Engineer: The target is a WG repeat-containing protein from Flavobacterium alkalisoli: MRNIFITTLVILSSAVGAQEKSNNKPENWIKVEKDGFTGYIDEFGQEIVPAIYDDITDFGIYCPDTAVVEKDGFIGLISLIDGNQVCKPQYESMNTSDKNPNGWIMVEKDGFYGFIDCNGQEVVKPIYSNIEIATENGTEQ

The starting nanobody, numbered sequentially, is: EVQLVESGGGLVQTGDSLRLSCAASGSISDIRAMAWFRQAPGKQRELVARVYRARPTDYADFAKVRFTISRDTAKQTVYLQMSSLRPEDTAVYYCAVDTLVQRYWGQGTQVTVSS

Predicted starting complex, target first:
Amino acid sequence: MRNIFITTLVILSSAVGAQEKSNNKPENWIKVEKDGFTGYIDEFGQEIVPAIYDDITDFGIYCPDTAVVEKDGFIGLISLIDGNQVCKPQYESMNTSDKNPNGWIMVEKDGFYGFIDCNGQEVVKPIYSNIEIATENGTEQ
Amino acid sequence: EVQLVESGGGLVQTGDSLRLSCAASGSISDIRAMAWFRQAPGKQRELVARVYRARPTDYADFAKVRFTISRDTAKQTVYLQMSSLRPEDTAVYYCAVDTLVQRYWGQGTQVTVSS
């Protein structure tokens, strides 16, 4: 009559379907919430991403094995390989677009704009008050 | 296809007040911030105010005393109450809505403040 063991096994059963797609490790991770914060544990209950983020969203369409995170109103990136921060939560906004050069992510810091790559490197320092990308201006067609 | 639609702009006189509103035409999941920017003729677009779900509201220095941003989360709507308007406030005012990965822009509404 102990209730400790049952919940753990049920959680692992629910993850089985995701594990069938597992040519990568993130599908074995279980999203958890604690006090309104989001994190991940592995299939053995070990903490991989601490529950400290207000939001975590898969970013794999734009950057392989990456998630976007929010903490205290700032945006950063984490690796879905090991759960480590690719860049710390420091940006006020992020904007992805097919129009961005080289697959870069536009970032805003202290009211200025720049770009980072998928490794969190500031390939264009956020020192510009505005950035315009002309490839989708209605005049090009 | 989500569109942001600004309204409430127009021609007013120095000292008047205006309330701008901006509503999303479709559902945006997980809105984290809503903002007003402005662009005067020949100038760069600049932040006026931004309200967050999880941070204190940001105001540009010129807006701190005279302007108030507010939001209606249920209606996906953001407002800008502008008071004591001056000719230098003449600009196109744009709303913006941020998720974690994207910023949506409105088409802008003209505010013109005559002497």

Analyst: All structures here are modeled, so every effect on binding is a prediction, not a measurement.

Engineer: What does R50N+R53P+R55A+V101Y do to the nanobody?

Analyst: The calculation strongly disfavors it, and no reliable pose emerges. In the parent, CDR2's R50 forms a salt bridge with target E108, R53 does so with target D55 and E70, and R55 rests against target D72, G73 and F74. CDR3's V101 touches target F59 and V68. Removing three arginines beside an acidic surface is plausibly costly, but the swaps cannot be separated.

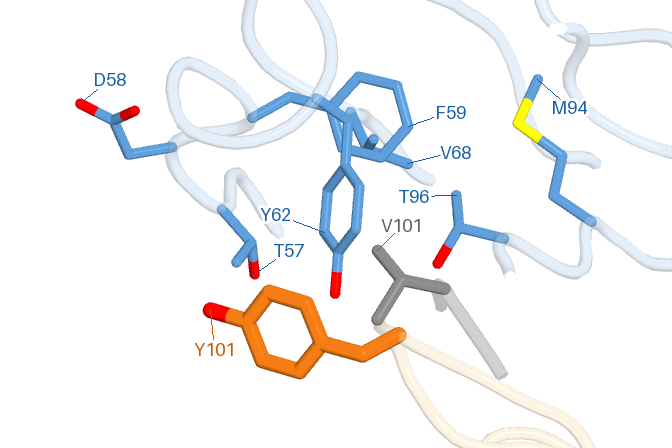
V101Y overlaid on the parent's pose near target F59, V68 and T96, with the old side chain gray, the new orange and target residues blue. Only one of the repeated predictions is pictured each time, with dashes for its possible hydrogen bonds; the discussion ignores those that don't recur across predictions.

Engineer: And D98L+R103Y, in CDR3?

Analyst: It is computed to be strongly unfavorable, with no dependable pose. D98 only grazes target S93, whereas R103 pairs with target E108 and hydrogen-bonds to target Y113. Tyrosine cannot supply that charge, a likely cost.

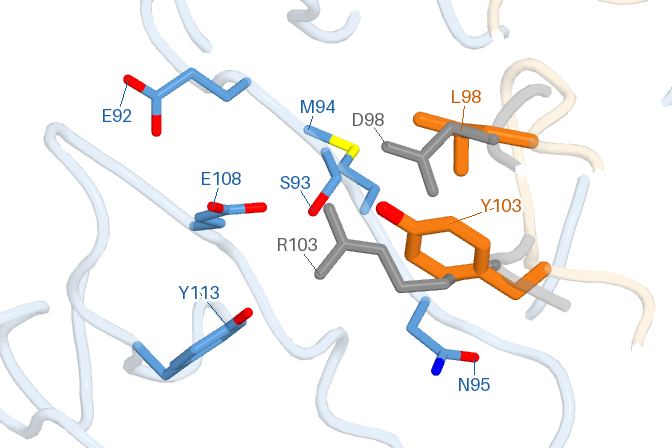
D98L+R103Y near target S93, E108 and Y113.

Engineer: How about D30G+M34S+T57N+D58E?

Analyst: It is computed to be about neutral, so the parent stays. Glycine removes CDR1's negative charge beside target D55 but forms no lasting contact. Neither do the other positions, before or after.

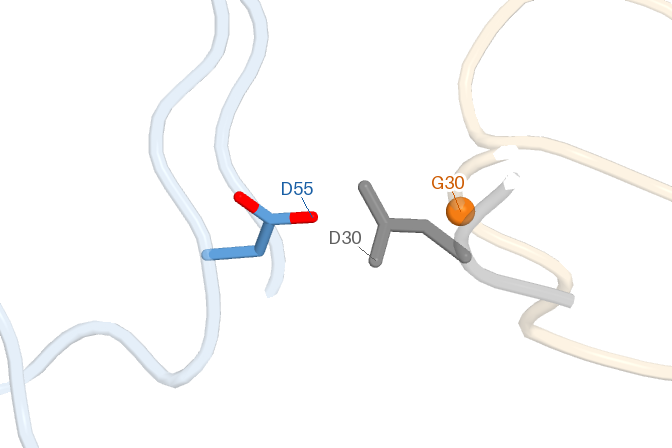
D30G beside target D55.

Engineer: What about D30N+A54S?

Analyst: The calculation shows little change, and the parent remains. N30 also sheds the charge without finding a partner, while CDR2's position 54 goes from brushing target D72 and G73 to brushing E70. Relieving the repulsion apparently isn't enough.

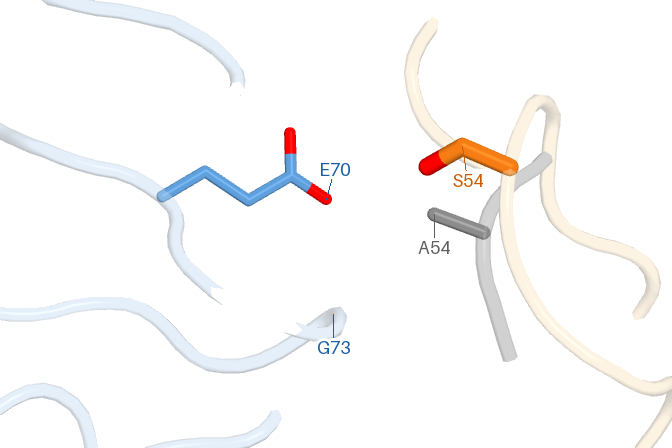
A54S near target E70 and G73.

Engineer: And D30N+Y52F+V101T+R103K?

Analyst: This variant is heavily disfavored by the calculation and has no trustworthy pose. D30N was just tolerated, and CDR2's Y52 only skims target E92. Lysine keeps R103's charge but lacks its broad hydrogen-bonding group, which might matter, though V101T also alters a contact residue.

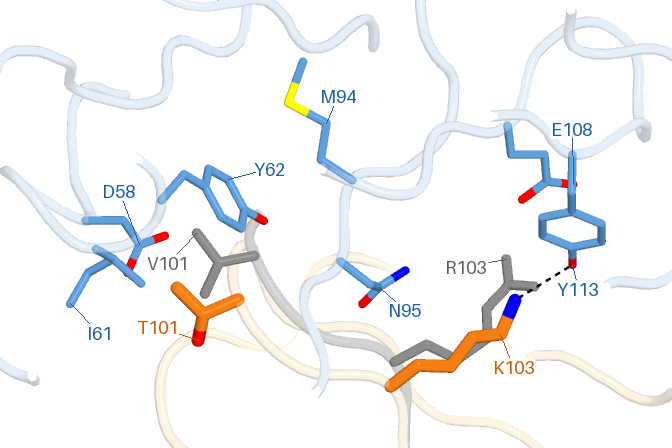
V101T+R103K near target M94, N95, E108 and Y113.

Engineer: What happens with D30K+V101T?

Analyst: It is favored by the calculation and becomes the parent. K30 replaces a repelling charge and hydrogen-bonds to target D54's backbone. Threonine, shaped like valine, keeps the packing on target F59 and V68 and the backbone bonds to target T96. Binder Q102 gains a hydrogen bond to T96, while binder R53 loses its bridge to target D55. Neither swap can claim sole credit.

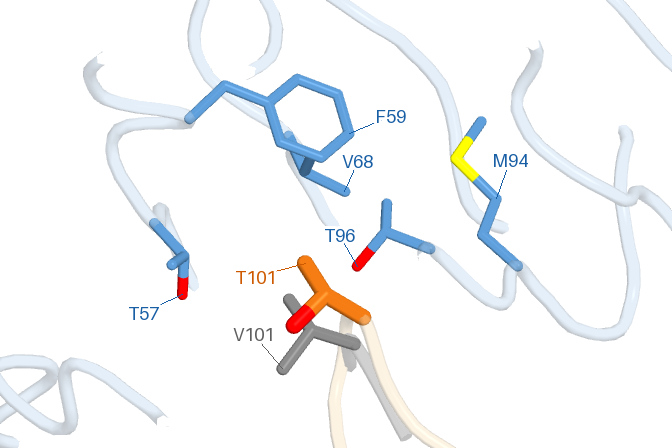
V101T among target F59, V68 and T96.

Engineer: What comes of S29D+T101E?

Analyst: It is computed to be unfavorable. CDR1's position 29 makes no stable contact either way. E101 shifts to target T57 and I61, abandoning F59, V68 and T96. Binder Q102 and R103 also lose their hydrogen bonds to target T96 and Y113, respectively. A long, charged side chain probably suits that hydrophobic patch poorly.

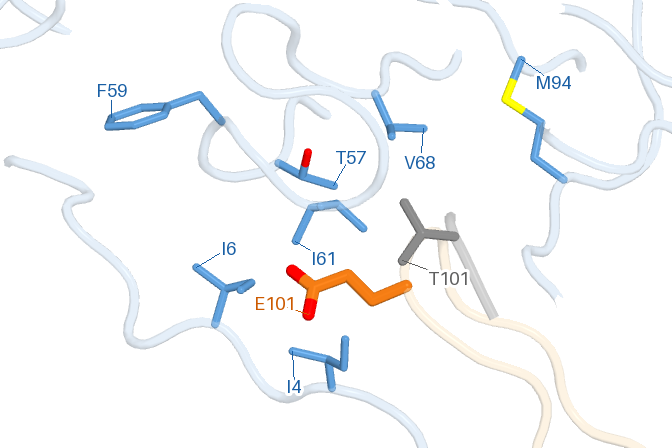
T101E with target T57, F59, I61 and V68.

Engineer: And R55S+L100Y?

Analyst: The calculation disfavors it sharply, leaving the pose uncertain. Binder R55 lay against target G73 and F74, and CDR3's L100 nestled among target D55, T57, V68, V69, E70 and I75. Serine may be too short for the first site, or tyrosine too bulky for the second.

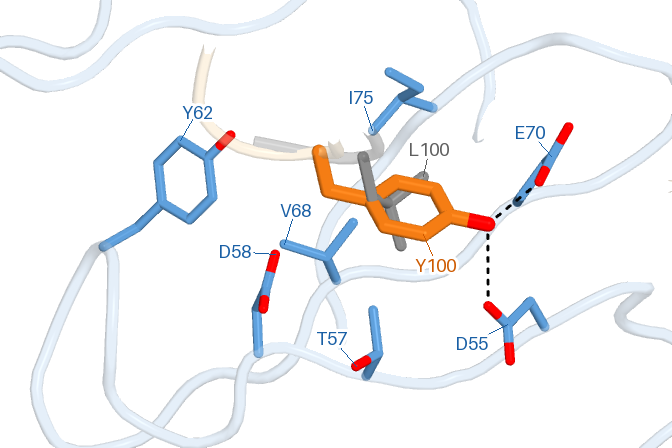
L100Y near target D55, V68, E70 and I75.

Engineer: How does K30L+R32L+R103Y+Y104V fare?

Analyst: It is computed to be very unfavorable, with no credible pose. Y104 had no lasting contact, but the other swaps remove three positive groups: K30 by target D54, R32 paired with target E70, and R103 paired with target E108. Their combined loss could explain it.

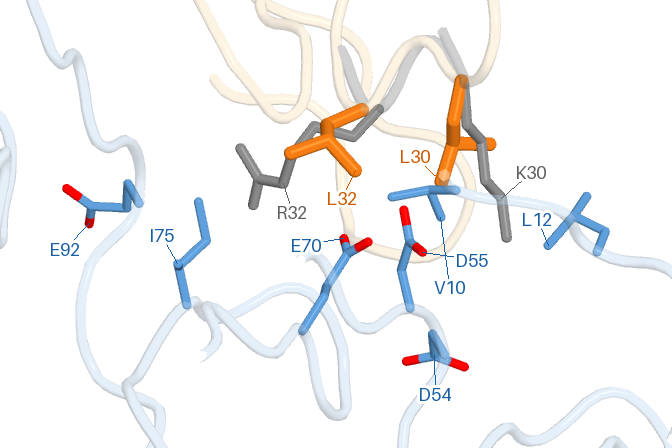
K30L+R32L overlaid on the parent's pose near target D54, D55, E70 and I75.

Engineer: What about S27G+R55H?

Analyst: The calculation strongly disfavors it, and the pose is unresolved. CDR1's S27 had no steady partner, so suspicion falls on losing R55's long side chain against target G73 and F74. Glycine could also loosen CDR1.

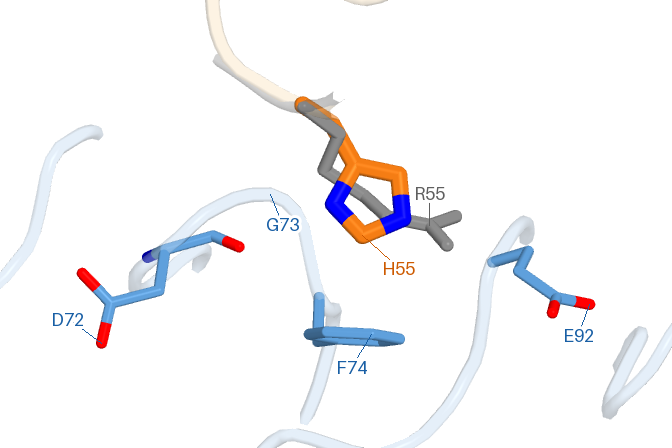
R55H overlaid on the parent's pose near target G73 and F74.

Engineer: And S29R+Y104L?

Analyst: It is computed to be markedly unfavorable, without a reliable pose. Neither original residue steadily touches the target, so the contacts don't explain this.

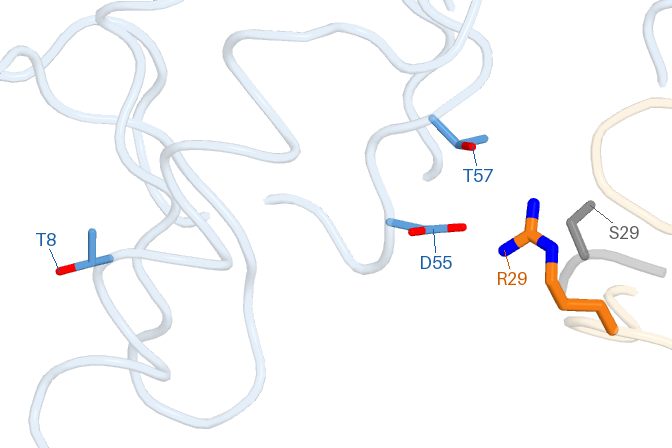
S29R near target D55 and T57.

Engineer: What does R32F+A54H do?

Analyst: The calculation favors it, making it the new parent. F32 gives up arginine's bridge to target E70 and its hydrogen bonds to the target backbone, but packs against E70, G73 and I75. Where alanine hardly reached, H54 meets target D54 and hydrogen-bonds to E70. Binder R53 regains its bridge to target D55, and binder Q102 its backbone bond to target M94. The rings may fill this surface better, with histidine taking over as E70's polar partner.

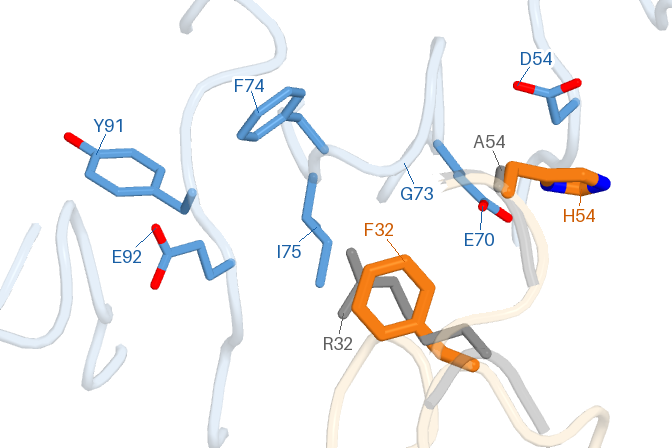
R32F+A54H near target D54, E70, G73 and I75.

Engineer: How about P56A+Q102N?

Analyst: It is heavily disfavored by the calculation, with no convincing pose. CDR3's Q102 bonded to target M94 and T96, and asparagine is shorter. P56 had no stable contact, though proline may brace CDR2.

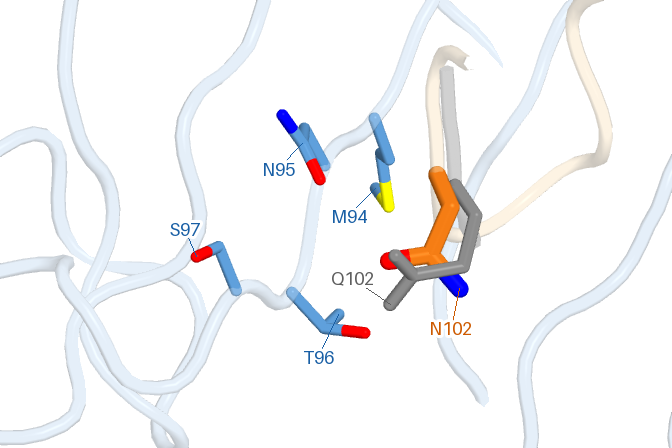
Q102N overlaid on the parent's pose near target M94 and T96.

Engineer: And K30N+Y52F+T57D+Q102N?

Analyst: This variant is computed to be favorable and becomes the parent. K30, which had come to pair with target D55, yields to an asparagine that only grazes it. F52 skims target G73 and E92, binder D57 has no steady partner, and N102 keeps the backbone bond to target M94 but loses the bond to T96. Binder H54 adds packing on target E70, yet the contacts hardly explain the gain. Since Q102N is tolerated here, the previous setback may reflect P56A or the combination.

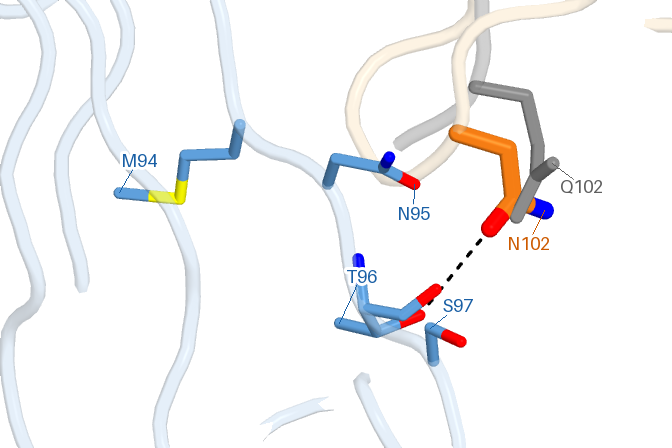
Q102N beside target M94, N95 and T96.

Engineer: What about F52T+H54S+R55I+T101M?

Analyst: The calculation disfavors it severely and settles on no pose. F52's contacts were light, but the swaps also remove H54's bond to target E70, R55's fit against target G73 and F74, and T101's compact shape by target F59 and V68. Any could contribute.

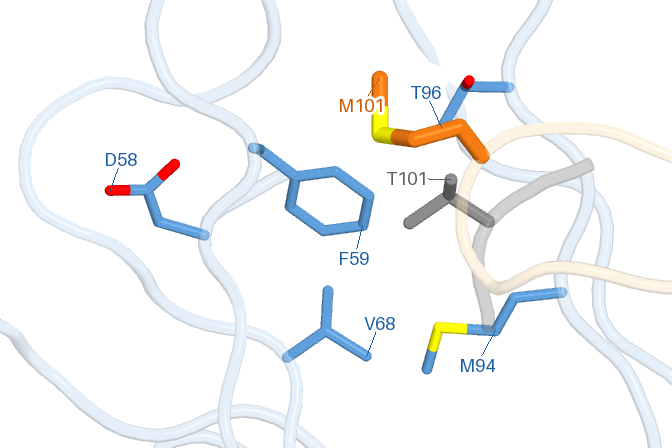
T101M overlaid on the parent's pose near target F59, V68 and T96.

Engineer: And R53Y+D98Q?

Analyst: It is computed to be strongly unfavorable, with the pose in doubt. D98 only brushed target S93, whereas R53 bridged target D55 and E70. Leaving those acids without arginine's charge is the likelier cause.

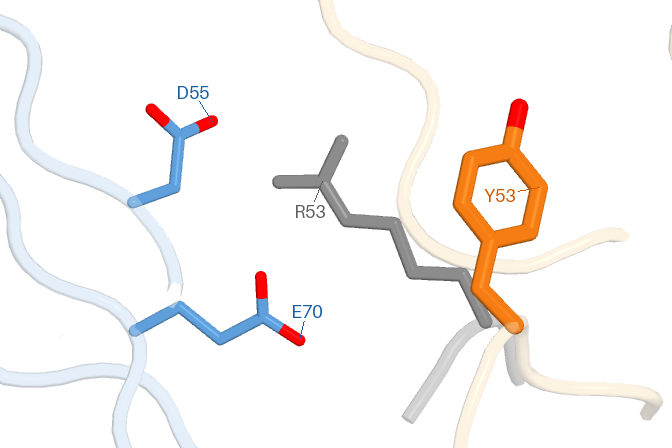
R53Y overlaid on the parent's pose near target D55 and E70.

Engineer: How does F32D+F52H fare?

Analyst: It is strongly disfavored by the calculation and lacks a dependable pose. Aspartate removes the ring lying against target E70, G73 and I75 and could repel E70. F52H changes only a glancing contact with target G73 and E92, but may contribute.

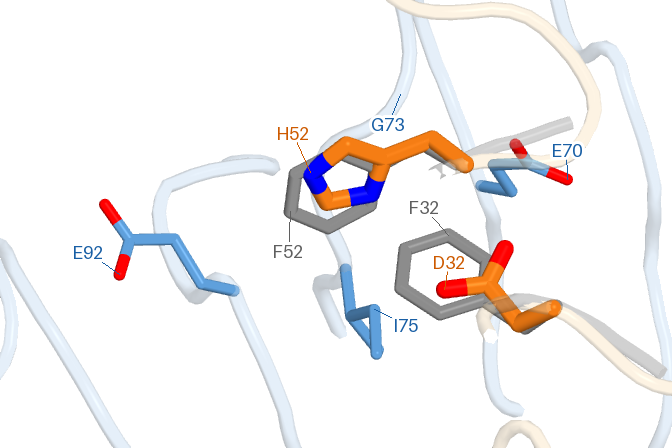
F32D+F52H overlaid on the parent's pose near target E70, G73, I75 and E92.

Engineer: Which design is best overall?

Analyst: The one carrying D30N+R32F+Y52F+A54H+T57D+V101T+Q102N. The calculation favors it greatly over the start and models its interface confidently.

Its sequence is: EVQLVESGGGLVQTGDSLRLSCAASGSISNIFAMAWFRQAPGKQRELVARVFRHRPDDYADFAKVRFTISRDTAKQTVYLQMSSLRPEDTAVYYCAVDTLTNRYWGQGTQVTVSS

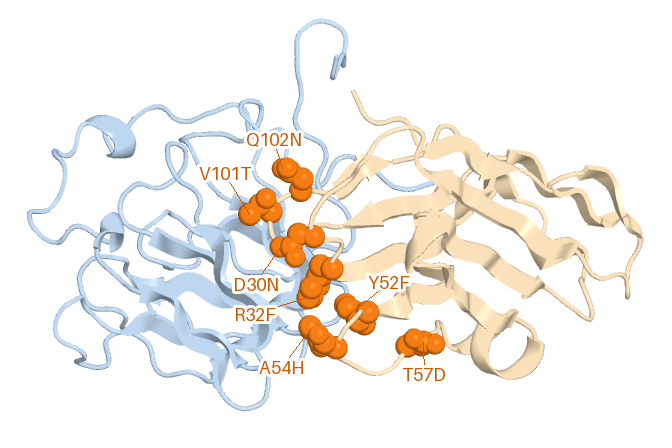
The final complex, with the target pale blue, the binder pale orange and changed side chains as orange spheres.

Engineer: So what does this target want from a binder?

Analyst: The predictions favor arginines facing its acids: binder R53 at target D55 and E70, R50 at target E92 and E108, and R103 at target E108 and Y113. They also favor close packing, with binder F32 and H54 around target E70, R55 against target G73 and F74, and L100 by target V68 and I75. Position 101 suits a small branched residue beside target F59 and V68, with the backbone of binder 101 and 102 bonding to target T96 and M94. Framework Q44 adds a hydrogen bond to target S129.

The predictions argue against replacing those four arginines, putting acids at binder 32 or 101, or enlarging 100 or 101. Every swap came with others, so these preferences are inferences, and even positions with no steady contact may not be free to change.